A phenylalanine on a loop of the target, a eukaryotic N6-adenine methyltransferase, lay at the centre of the site covered by a 93-residue minibinder. Every complex described here was a computed model, and each effect on binding was estimated from the modelled interface rather than measured.

Target sequence: MIQQRSMFADGFVERHDLEQYFWTEKTVSNLIHAIESYTNLLCIATPSLAHALHEEGREEALYDIDTRFSYLPKFRYYDLLNPEDVSEEFRIVVFDPPFFYIPMHKVFEAVCKVVSYNFNTKIMIAFLRREQNELFQYFRAFNIKPTNFLLEYATVSPNKWRNYCLYSNVDLPGIKRLNK

Starting binder sequence: SVLPFYLDDLSPKRQRIVRRALRRALRKGVTDFDGIVKALAELGVKAYAQPNESDPGKTRLVVVPKMPDSPDIIVVIVEVDMDELRRLARSVN

Folding the sequences together gives this model.
């Protein structure tokens, strides 16, 4: 596992007005391990993952409204309130949406559009465990389930990390779906 | 907007649109869900087959039919085995 520099060590400050929170280096490293055998990854609103991949020489796509990340070669400005169809094909999507200011129907529309309605695309989406029933209602077509993966948000107290869950339609190295 | 539904939750008119697409796919002589997906694609209907963990004898067929009465994109989930699929397609007559 290649050691990755923190977003904070590279001078980024979280934009909490965008509900932007970065993952810990441990969480990012574990995600990279899970996806390392796949190509054509899309990071939606997950700049800490995209940055770490870039630092290890993997140029993967980042779609984000925050243009500070335009230094990434495959960055695309993307507004989740106005999701657009795309022509690029992605095999796997990692998405950390704003939990509150983007309604779930827009979150779902964005994912459908970025995968060109290929409901067999591998997706991983972070969300609040307390609100997961709404996520399941919209994302039924992708057949997502909660996983055992621990999401660590760097500026959130560790005793609150259990409030978040990673949901996926696949098992990956270090990530197993829970059949609840 | 893009809106997901189970087949049974659609209006009768929209259910008939889905069932007719399935009938047209079956009339191509296909015998399994991979064949159904390919036949639907040839008819301009995106479709995907997924495992059904709750009932391994069934498939989750996800279909994006053309719905002329809707500005929204309607995504339809159908949980069936092949015999149930044939029965759905036949009931359109």
């Amino acid at each position: 596992m290649i050691q990755q520099r923190s977003m904070f060590a590279d001078g980024f400050v979280e934009r909490h007005d965008l509900e932007q929170y970065f993952w810990t280096e441990k969480t990012v490293s574990n995600l990279i391990h899970a996806i390392e055998s796949y190509t054509n990854l899309l990071c939606i609103a997950t700049p800490s993952l995209a940055h770490a991949l870039h630092e290890e020489g993997r140029e993967e796509a980042l779609y984000d409204i925050d243009t500070r990340f335009s230094y990434l070669p495959k960055f695309r400005y993307y507004d989740l309130l106005n999701p657009e169809d795309v022509s690029e094909e992605f095999r796997i999507v990692v998405f950390d949406p704003p939990f509150f200011y983007i309604p779930m129907h827009k979150v779902f529309e964005a994912v459908c559009k970025v995968v060109s309605y290929n409901f067999n695309t591998k997706i991983m989406i972070a969300f609040l465990r307390r609100e997961q029933n709404e996520l399941f209602q919209y994302f039924r077509a992708f057949n997502i389930k909660p996983t055992n993966f621990l999401l660590e948000y760097a500026t959130v107290s560790p005793n609150k990390w259990r409030n978040y869950c990673l949901y996926s339609n696949v098992d990956l190295p270090g990530i197993k779906r829970l059949n609840k | 907007s893009v809106l997901p539904f189970y087949l049974d939750d659609l209006s009768p008119k929209r259910q008939r649109i889905v069932r007719r697409a399935l009938r047209r796919a079956l009339r191509k002589g296909v015998t399994d869900f991979d064949g159904i997906v390919k036949a639907l694609a040839e008819l301009g209907v995106k479709a995907y087959a997924q495992p059904n963990e709750s009932d391994p004898g069934k498939t989750r067929l996800v279909v994006v039919p053309k719905m002329p009465d809707s500005p929204d994109i309607i995504v339809v989930i159908v949980e069936v085995d092949m015999d149930e699929l044939r029965r759905l397609a036949r009931s359109v007559n």

That phenylalanine, Phe119, met binder residues Tyr48, Val62 and Val75, on strands 2, 3 and 4. Nearby, the target's Tyr117 touched the binder's Val2, Tyr48 and Ile73, while strand 1 lay against the target helices carrying Phe108, Tyr138 and Arg140. Each step made one swap in the best design so far, the current lead, and was compared with it.

The first swap, p.Val75Gly, was predicted to impair binding severely. Valine on strand 4 had rested against the target's Phe119, and the glycine variant could not be placed reliably. Glycine has no side chain and suits strands poorly, so both lost packing and a looser sheet were plausible causes.

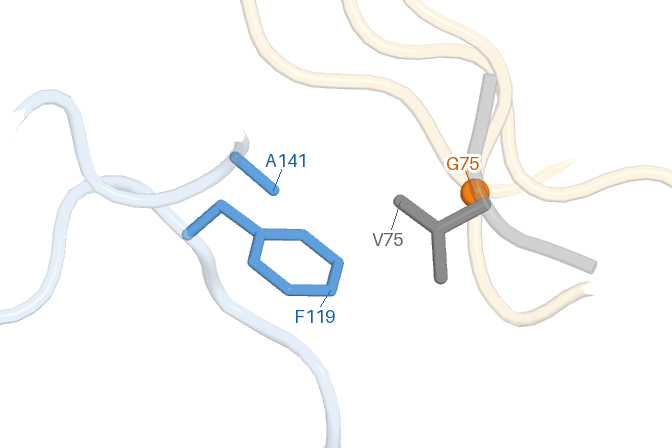
The p.Val75Gly variant is laid onto the earlier design's pose, with the old side chain in gray, the new residue in orange and target Phe119 and Ala141 in blue. Here and below, any dashes link polar atoms that lie close in one sampled model; only those that persist from model to model count as bonds in the text.

With p.Tyr48Gln, on strand 2, predicted affinity decreased. Tyrosine had lain along the target loop from Tyr117 to Asn120 and hydrogen-bonded to the backbone of Tyr117. No trustworthy arrangement emerged for the variant, so what glutamine did there remained unclear.

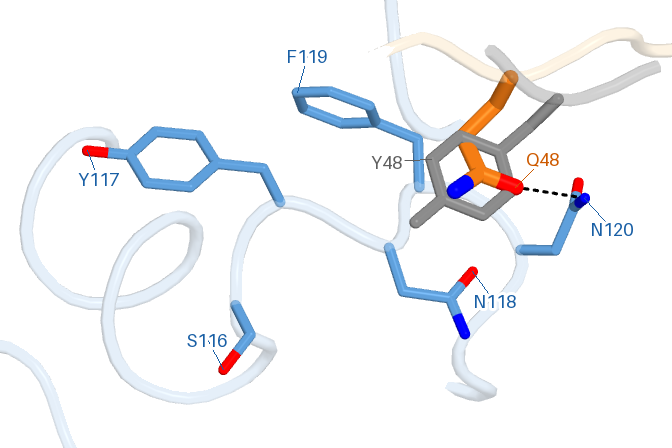
The p.Tyr48Gln swap is shown beside the target loop from Ser116 to Asn120.

At the same position, p.Tyr48Ser increased predicted affinity and was carried forward. Serine gave up the ring's broad contact with the loop, but still touched the target's Phe119 and hydrogen-bonded to its backbone. The binder's Lys46 and Val64 also settled against target Tyr117, and its Ser1 bonded to target His105. A short polar side chain may have allowed a closer fit than either tyrosine or glutamine.

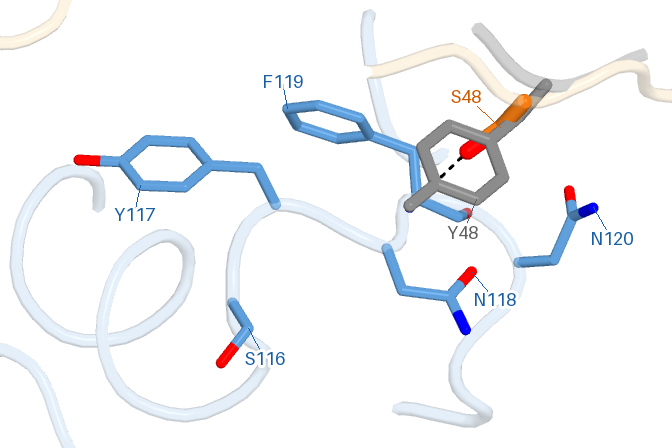
The p.Tyr48Ser swap is shown with target Tyr117, Asn118, Phe119 and Asn120.

The p.Val2Phe variant was predicted to bind far more weakly than the current lead. On strand 1, valine had nestled among the target's Phe108, Glu109, Cys112 and Tyr117, and phenylalanine kept all but Tyr117. Binder Leu3 now reached target Gln137 and Tyr138, while binder Arg60 and Ile77 drew away from Asn143 and Ala141, respectively. The ring was probably too bulky and shifted the binder.

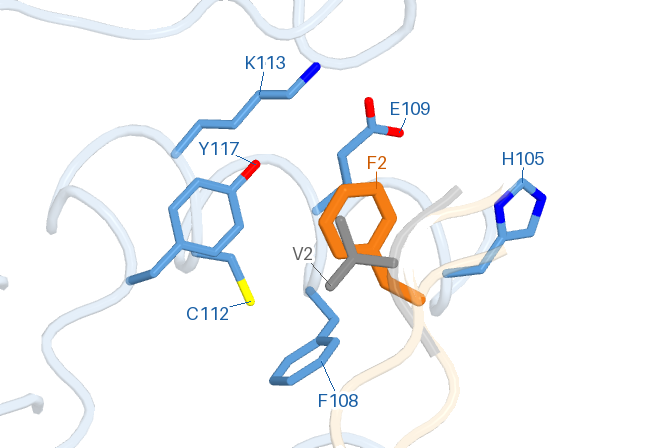
The p.Val2Phe swap is shown among target Phe108, Glu109, Cys112 and Tyr117.

On strand 3, p.Val62Leu lowered predicted affinity. Leucine preserved valine's contact with target Phe119 and extended to Ala141, but the binder's Ile77 lost its own hold on Ala141, and its Arg60 no longer lay against target Asn143. The extra length seemed to come at the neighbours' expense.

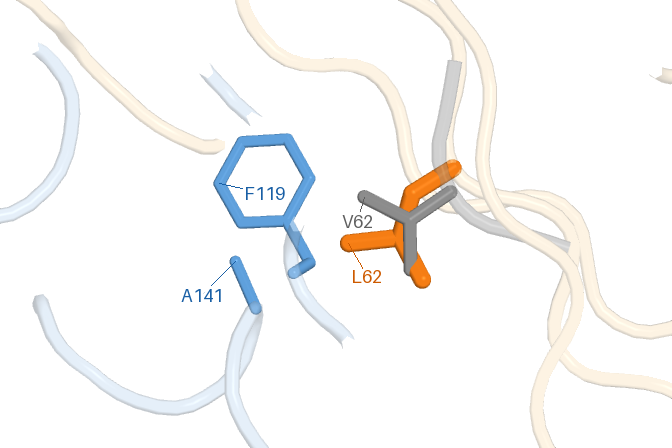
The p.Val62Leu swap is shown with target Phe119 and Ala141.

Predicted affinity was essentially unchanged by p.Gln50Ile, and the current lead stayed. Glutamine on strand 2 had hydrogen-bonded to the target backbone at Phe119 and Ala141, whereas isoleucine simply leaned on Phe119. That packing may have offset the loss, helped by a new bond from binder Arg60 to target Asn143 and contact between binder Val62 and target Ala141.

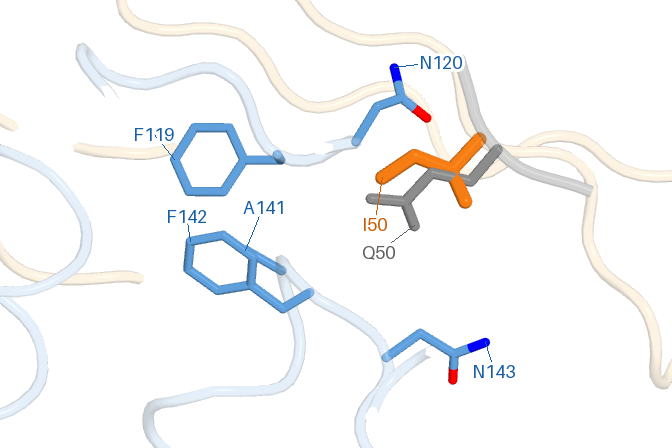
The p.Gln50Ile swap is shown near target Phe119, Ala141 and Asn143.

The next step, p.Ile73Tyr, brought a large decrease in predicted affinity. Isoleucine on strand 4 had sat against the target's Tyr117. The variant's position on the target was uncertain, so crowding by the larger ring was only a possible explanation.

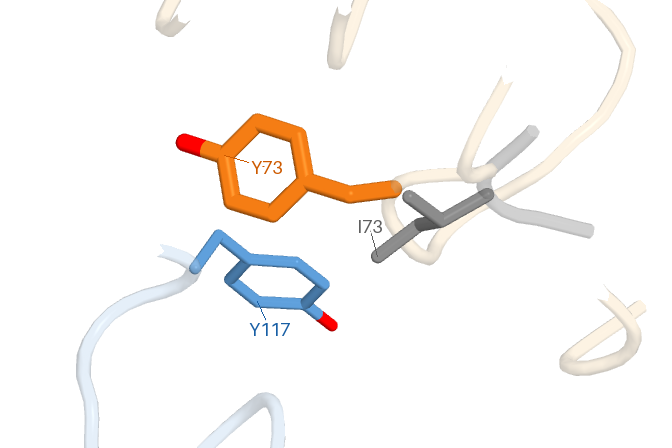
The p.Ile73Tyr swap is shown next to target Tyr117.

With p.Ile73Thr, the binder was predicted to bind about as tightly as before, and the swap was not kept. Threonine, which branches near the backbone as isoleucine does, maintained the contact with target Tyr117. Compact shape appeared to matter more here than a purely nonpolar surface.

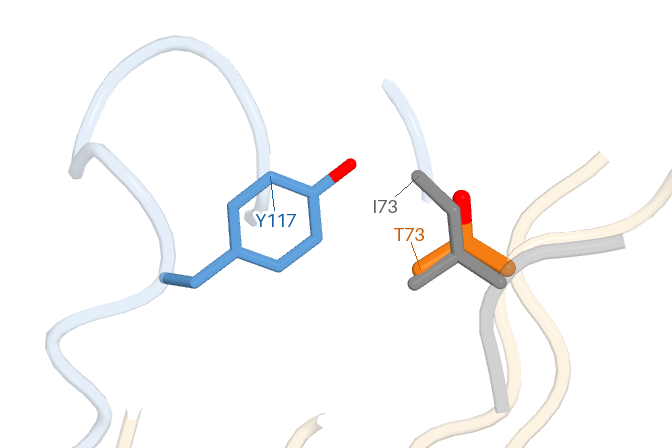
The p.Ile73Thr swap is shown next to target Tyr117.

Further along strand 4, p.Ile77Asp was predicted to impair binding. In the current lead, isoleucine touched the target's Arg140 and Ala141, and aspartate traded this for a salt bridge to Arg140. Binder Val62 gained contact with Ala141, but the backbone hydrogen bond between binder Pro4 and Arg140 disappeared. The charge pair apparently did not repay the lost packing and backbone bond.

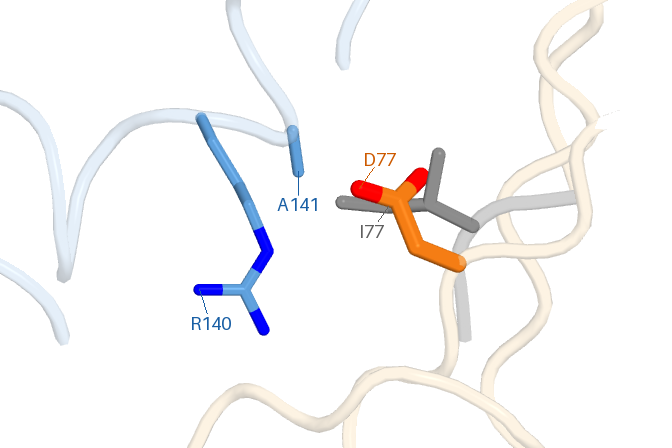
The p.Ile77Asp swap is shown with target Arg140 and Ala141.

Predicted affinity fell sharply with p.Gln50Leu. Unable to form glutamine's side-chain hydrogen bonds, leucine lay against target Phe142. Although binder Leu3 and Arg60 picked up contacts, binder Ala49 lost its backbone bond to target Asn120, and Val2 parted from the target's Cys112 and Tyr117. Since the equally nonpolar isoleucine had been tolerated, leucine's shape was the likelier problem.

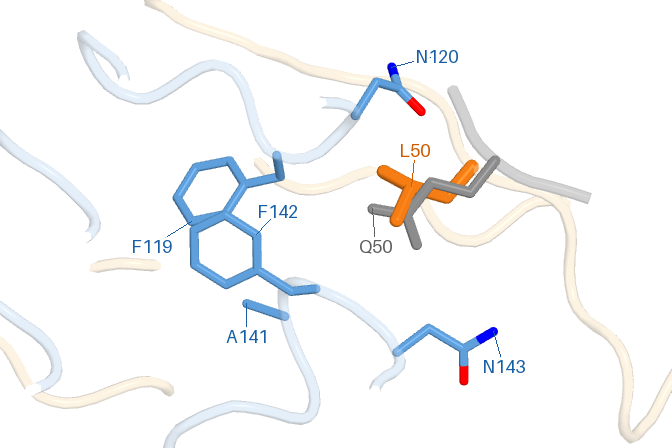
The p.Gln50Leu swap is shown near target Phe119, Asn120, Ala141 and Phe142.

In a binder loop, p.Ser54Asp was predicted to improve binding, and it joined Ser48 in the current lead. Serine had made no lasting contact with the target, while aspartate formed a salt bridge with its Lys145. Binder Gln50 lost its bond to the backbone of target Phe119, but the new charge pair, which replaced no packing, seemed to outweigh that.

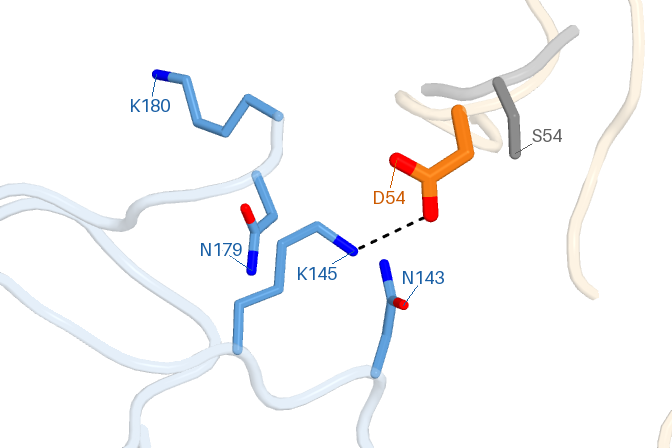
The p.Ser54Asp swap is shown with target Asn143 and Lys145.

The p.Pro4His variant was predicted to bind much more weakly. Histidine on strand 1 still touched the target's Phe108 and Tyr138, but lacked proline's backbone hydrogen bond to Arg140. The binder's Ser1, Val2 and Lys46 also lost contacts with target His105, Phe108 and Tyr117, respectively, although Lys46 and Gln50 found bonds to the target backbone. Proline's small, rigid ring may have held this strand in position.

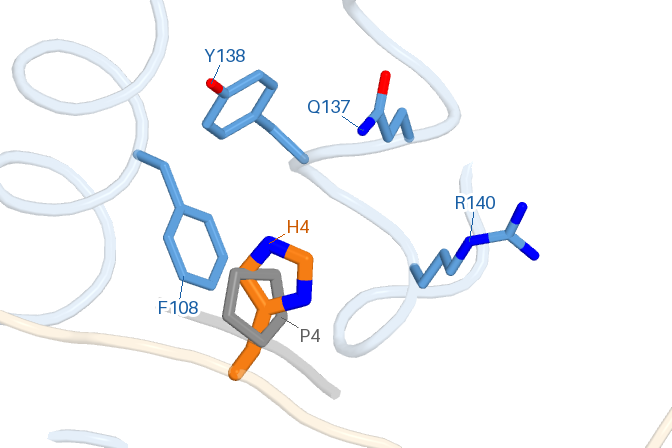
The p.Pro4His swap is shown among target Phe108, Tyr138 and Arg140.

Predicted affinity rose with p.Gln50Arg, which was kept. By this stage, glutamine only grazed the target's Asn120 and Asn143. Arginine stretched along Asn120 and Asn169 and hydrogen-bonded to the target backbone at Phe142 and Asn169. It probably offered a combination that glutamine, isoleucine and leucine lacked: long reach and a tip able to donate hydrogen bonds.

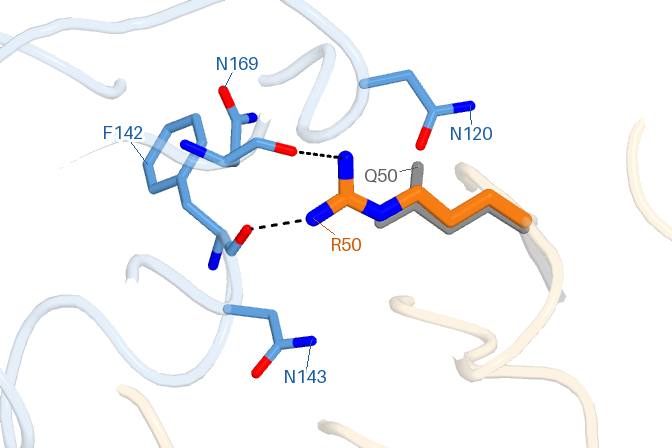
The p.Gln50Arg swap is shown with target Asn120, Phe142, Asn143 and Asn169.

Back on strand 4, p.Val75Ala decreased predicted affinity. Alanine still reached target Phe119, but binder Val64 came away from target Tyr117. Together with the glycine result, this suggested that the cost grew as more of valine's side chain was removed.

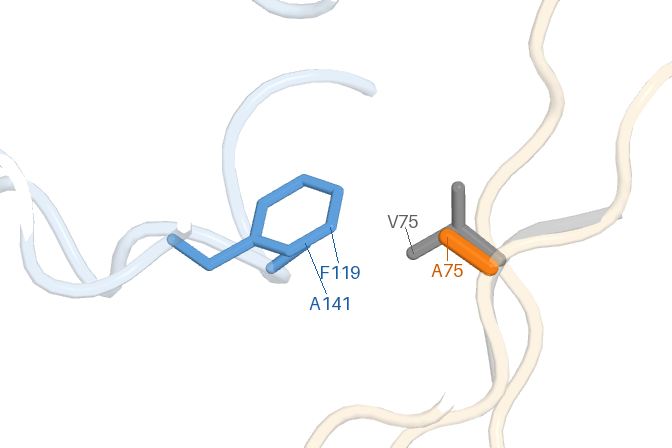
The p.Val75Ala swap is shown with target Phe119 and Ala141.

The p.Asp9Glu variant was predicted to bind more tightly and became the current lead. Aspartate in this binder loop had found no stable partner on the target, whereas glutamate formed a salt bridge with its Arg140. As the charge was the same, the added methylene group most likely supplied the necessary reach.

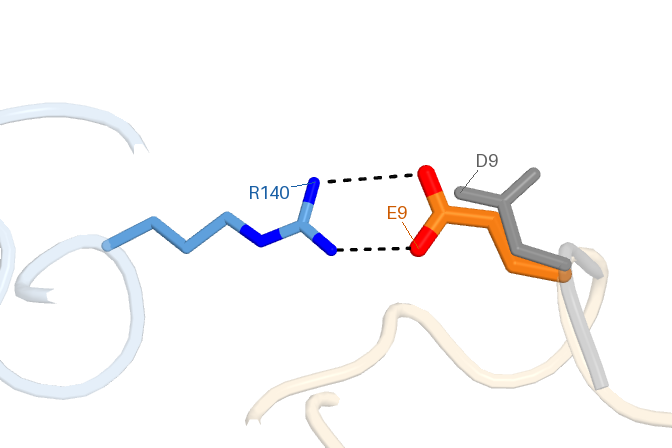
The p.Asp9Glu swap is shown beside target Arg140.

On strand 2, p.Ala49Leu was predicted to impair binding greatly. The backbone hydrogen bond to target Asn120 survived. Elsewhere, binder Asp54 lost a bond to target Asn143, and binder Ser48 gained one to the backbone of target Tyr117. These modest shifts did not explain so large an effect.

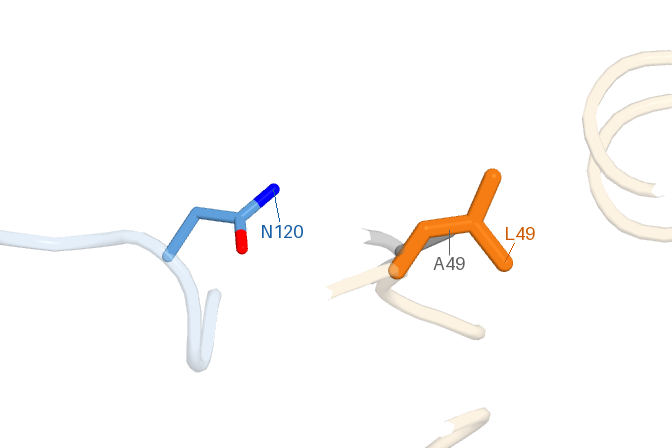
The p.Ala49Leu swap is shown beside target Asn120.

With p.Val62Tyr, predicted affinity dropped steeply. Tyrosine retained valine's contact with target Phe119, and also touched Ala141 and hydrogen-bonded to its backbone. However, binder Ser48 lost both its bond and its packing with Phe119, and binder Pro4 no longer rested against target Arg140. As with leucine, a larger residue here seemed to unsettle other contacts.

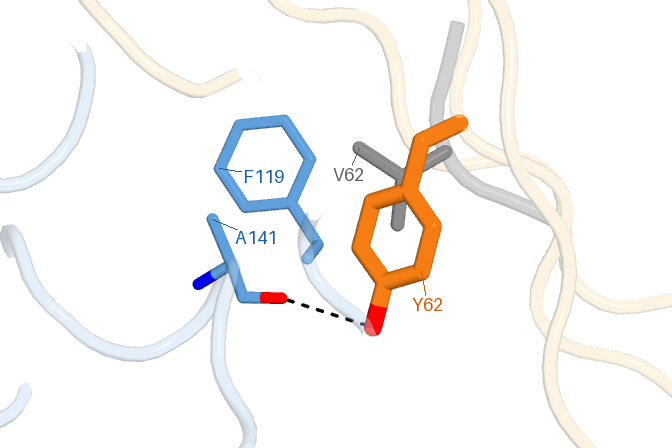
The p.Val62Tyr swap is shown with target Phe119 and Ala141.

The best design overall was p.Asp9Glu/p.Tyr48Ser/p.Gln50Arg/p.Ser54Asp. It was predicted to bind far more tightly than the starting binder, and its interface was modelled with confidence.

Final binder sequence: SVLPFYLDELSPKRQRIVRRALRRALRKGVTDFDGIVKALAELGVKASARPNEDDPGKTRLVVVPKMPDSPDIIVVIVEVDMDELRRLARSVN

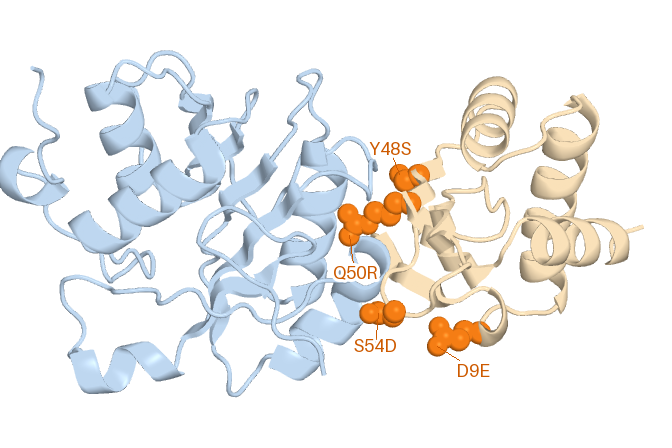
The whole final complex is shown with the target in pale blue, the binder in pale orange and the side chains that differ from the start as orange spheres.

Against this target, the predictions favored compact side chains at the centre of the interface: binder Val62 and Val75 on target Phe119, Val2 and Pro4 around target Phe108, isoleucine or threonine at position 73 on target Tyr117, and Ile77 on target Arg140 and Ala141. Along binder strand 2, they favored a small hydrogen-bonding serine at 48, alanine at 49 and a long arginine at 50 reaching the target backbone, even though it lay near the like charge of target Arg177. In the binder's loops, they favored acidic residues within reach of the target's basic ones, with Glu9 facing Arg140 and Asp54 facing Lys145, alongside the existing pairing of Glu53 with Arg177. The swaps to avoid, by the same predictions, were added bulk at binder positions 2, 4, 49, 62 and 73, trimming of Val75, glutamine at 48, leucine at 50, and aspartate in place of the packing at 77.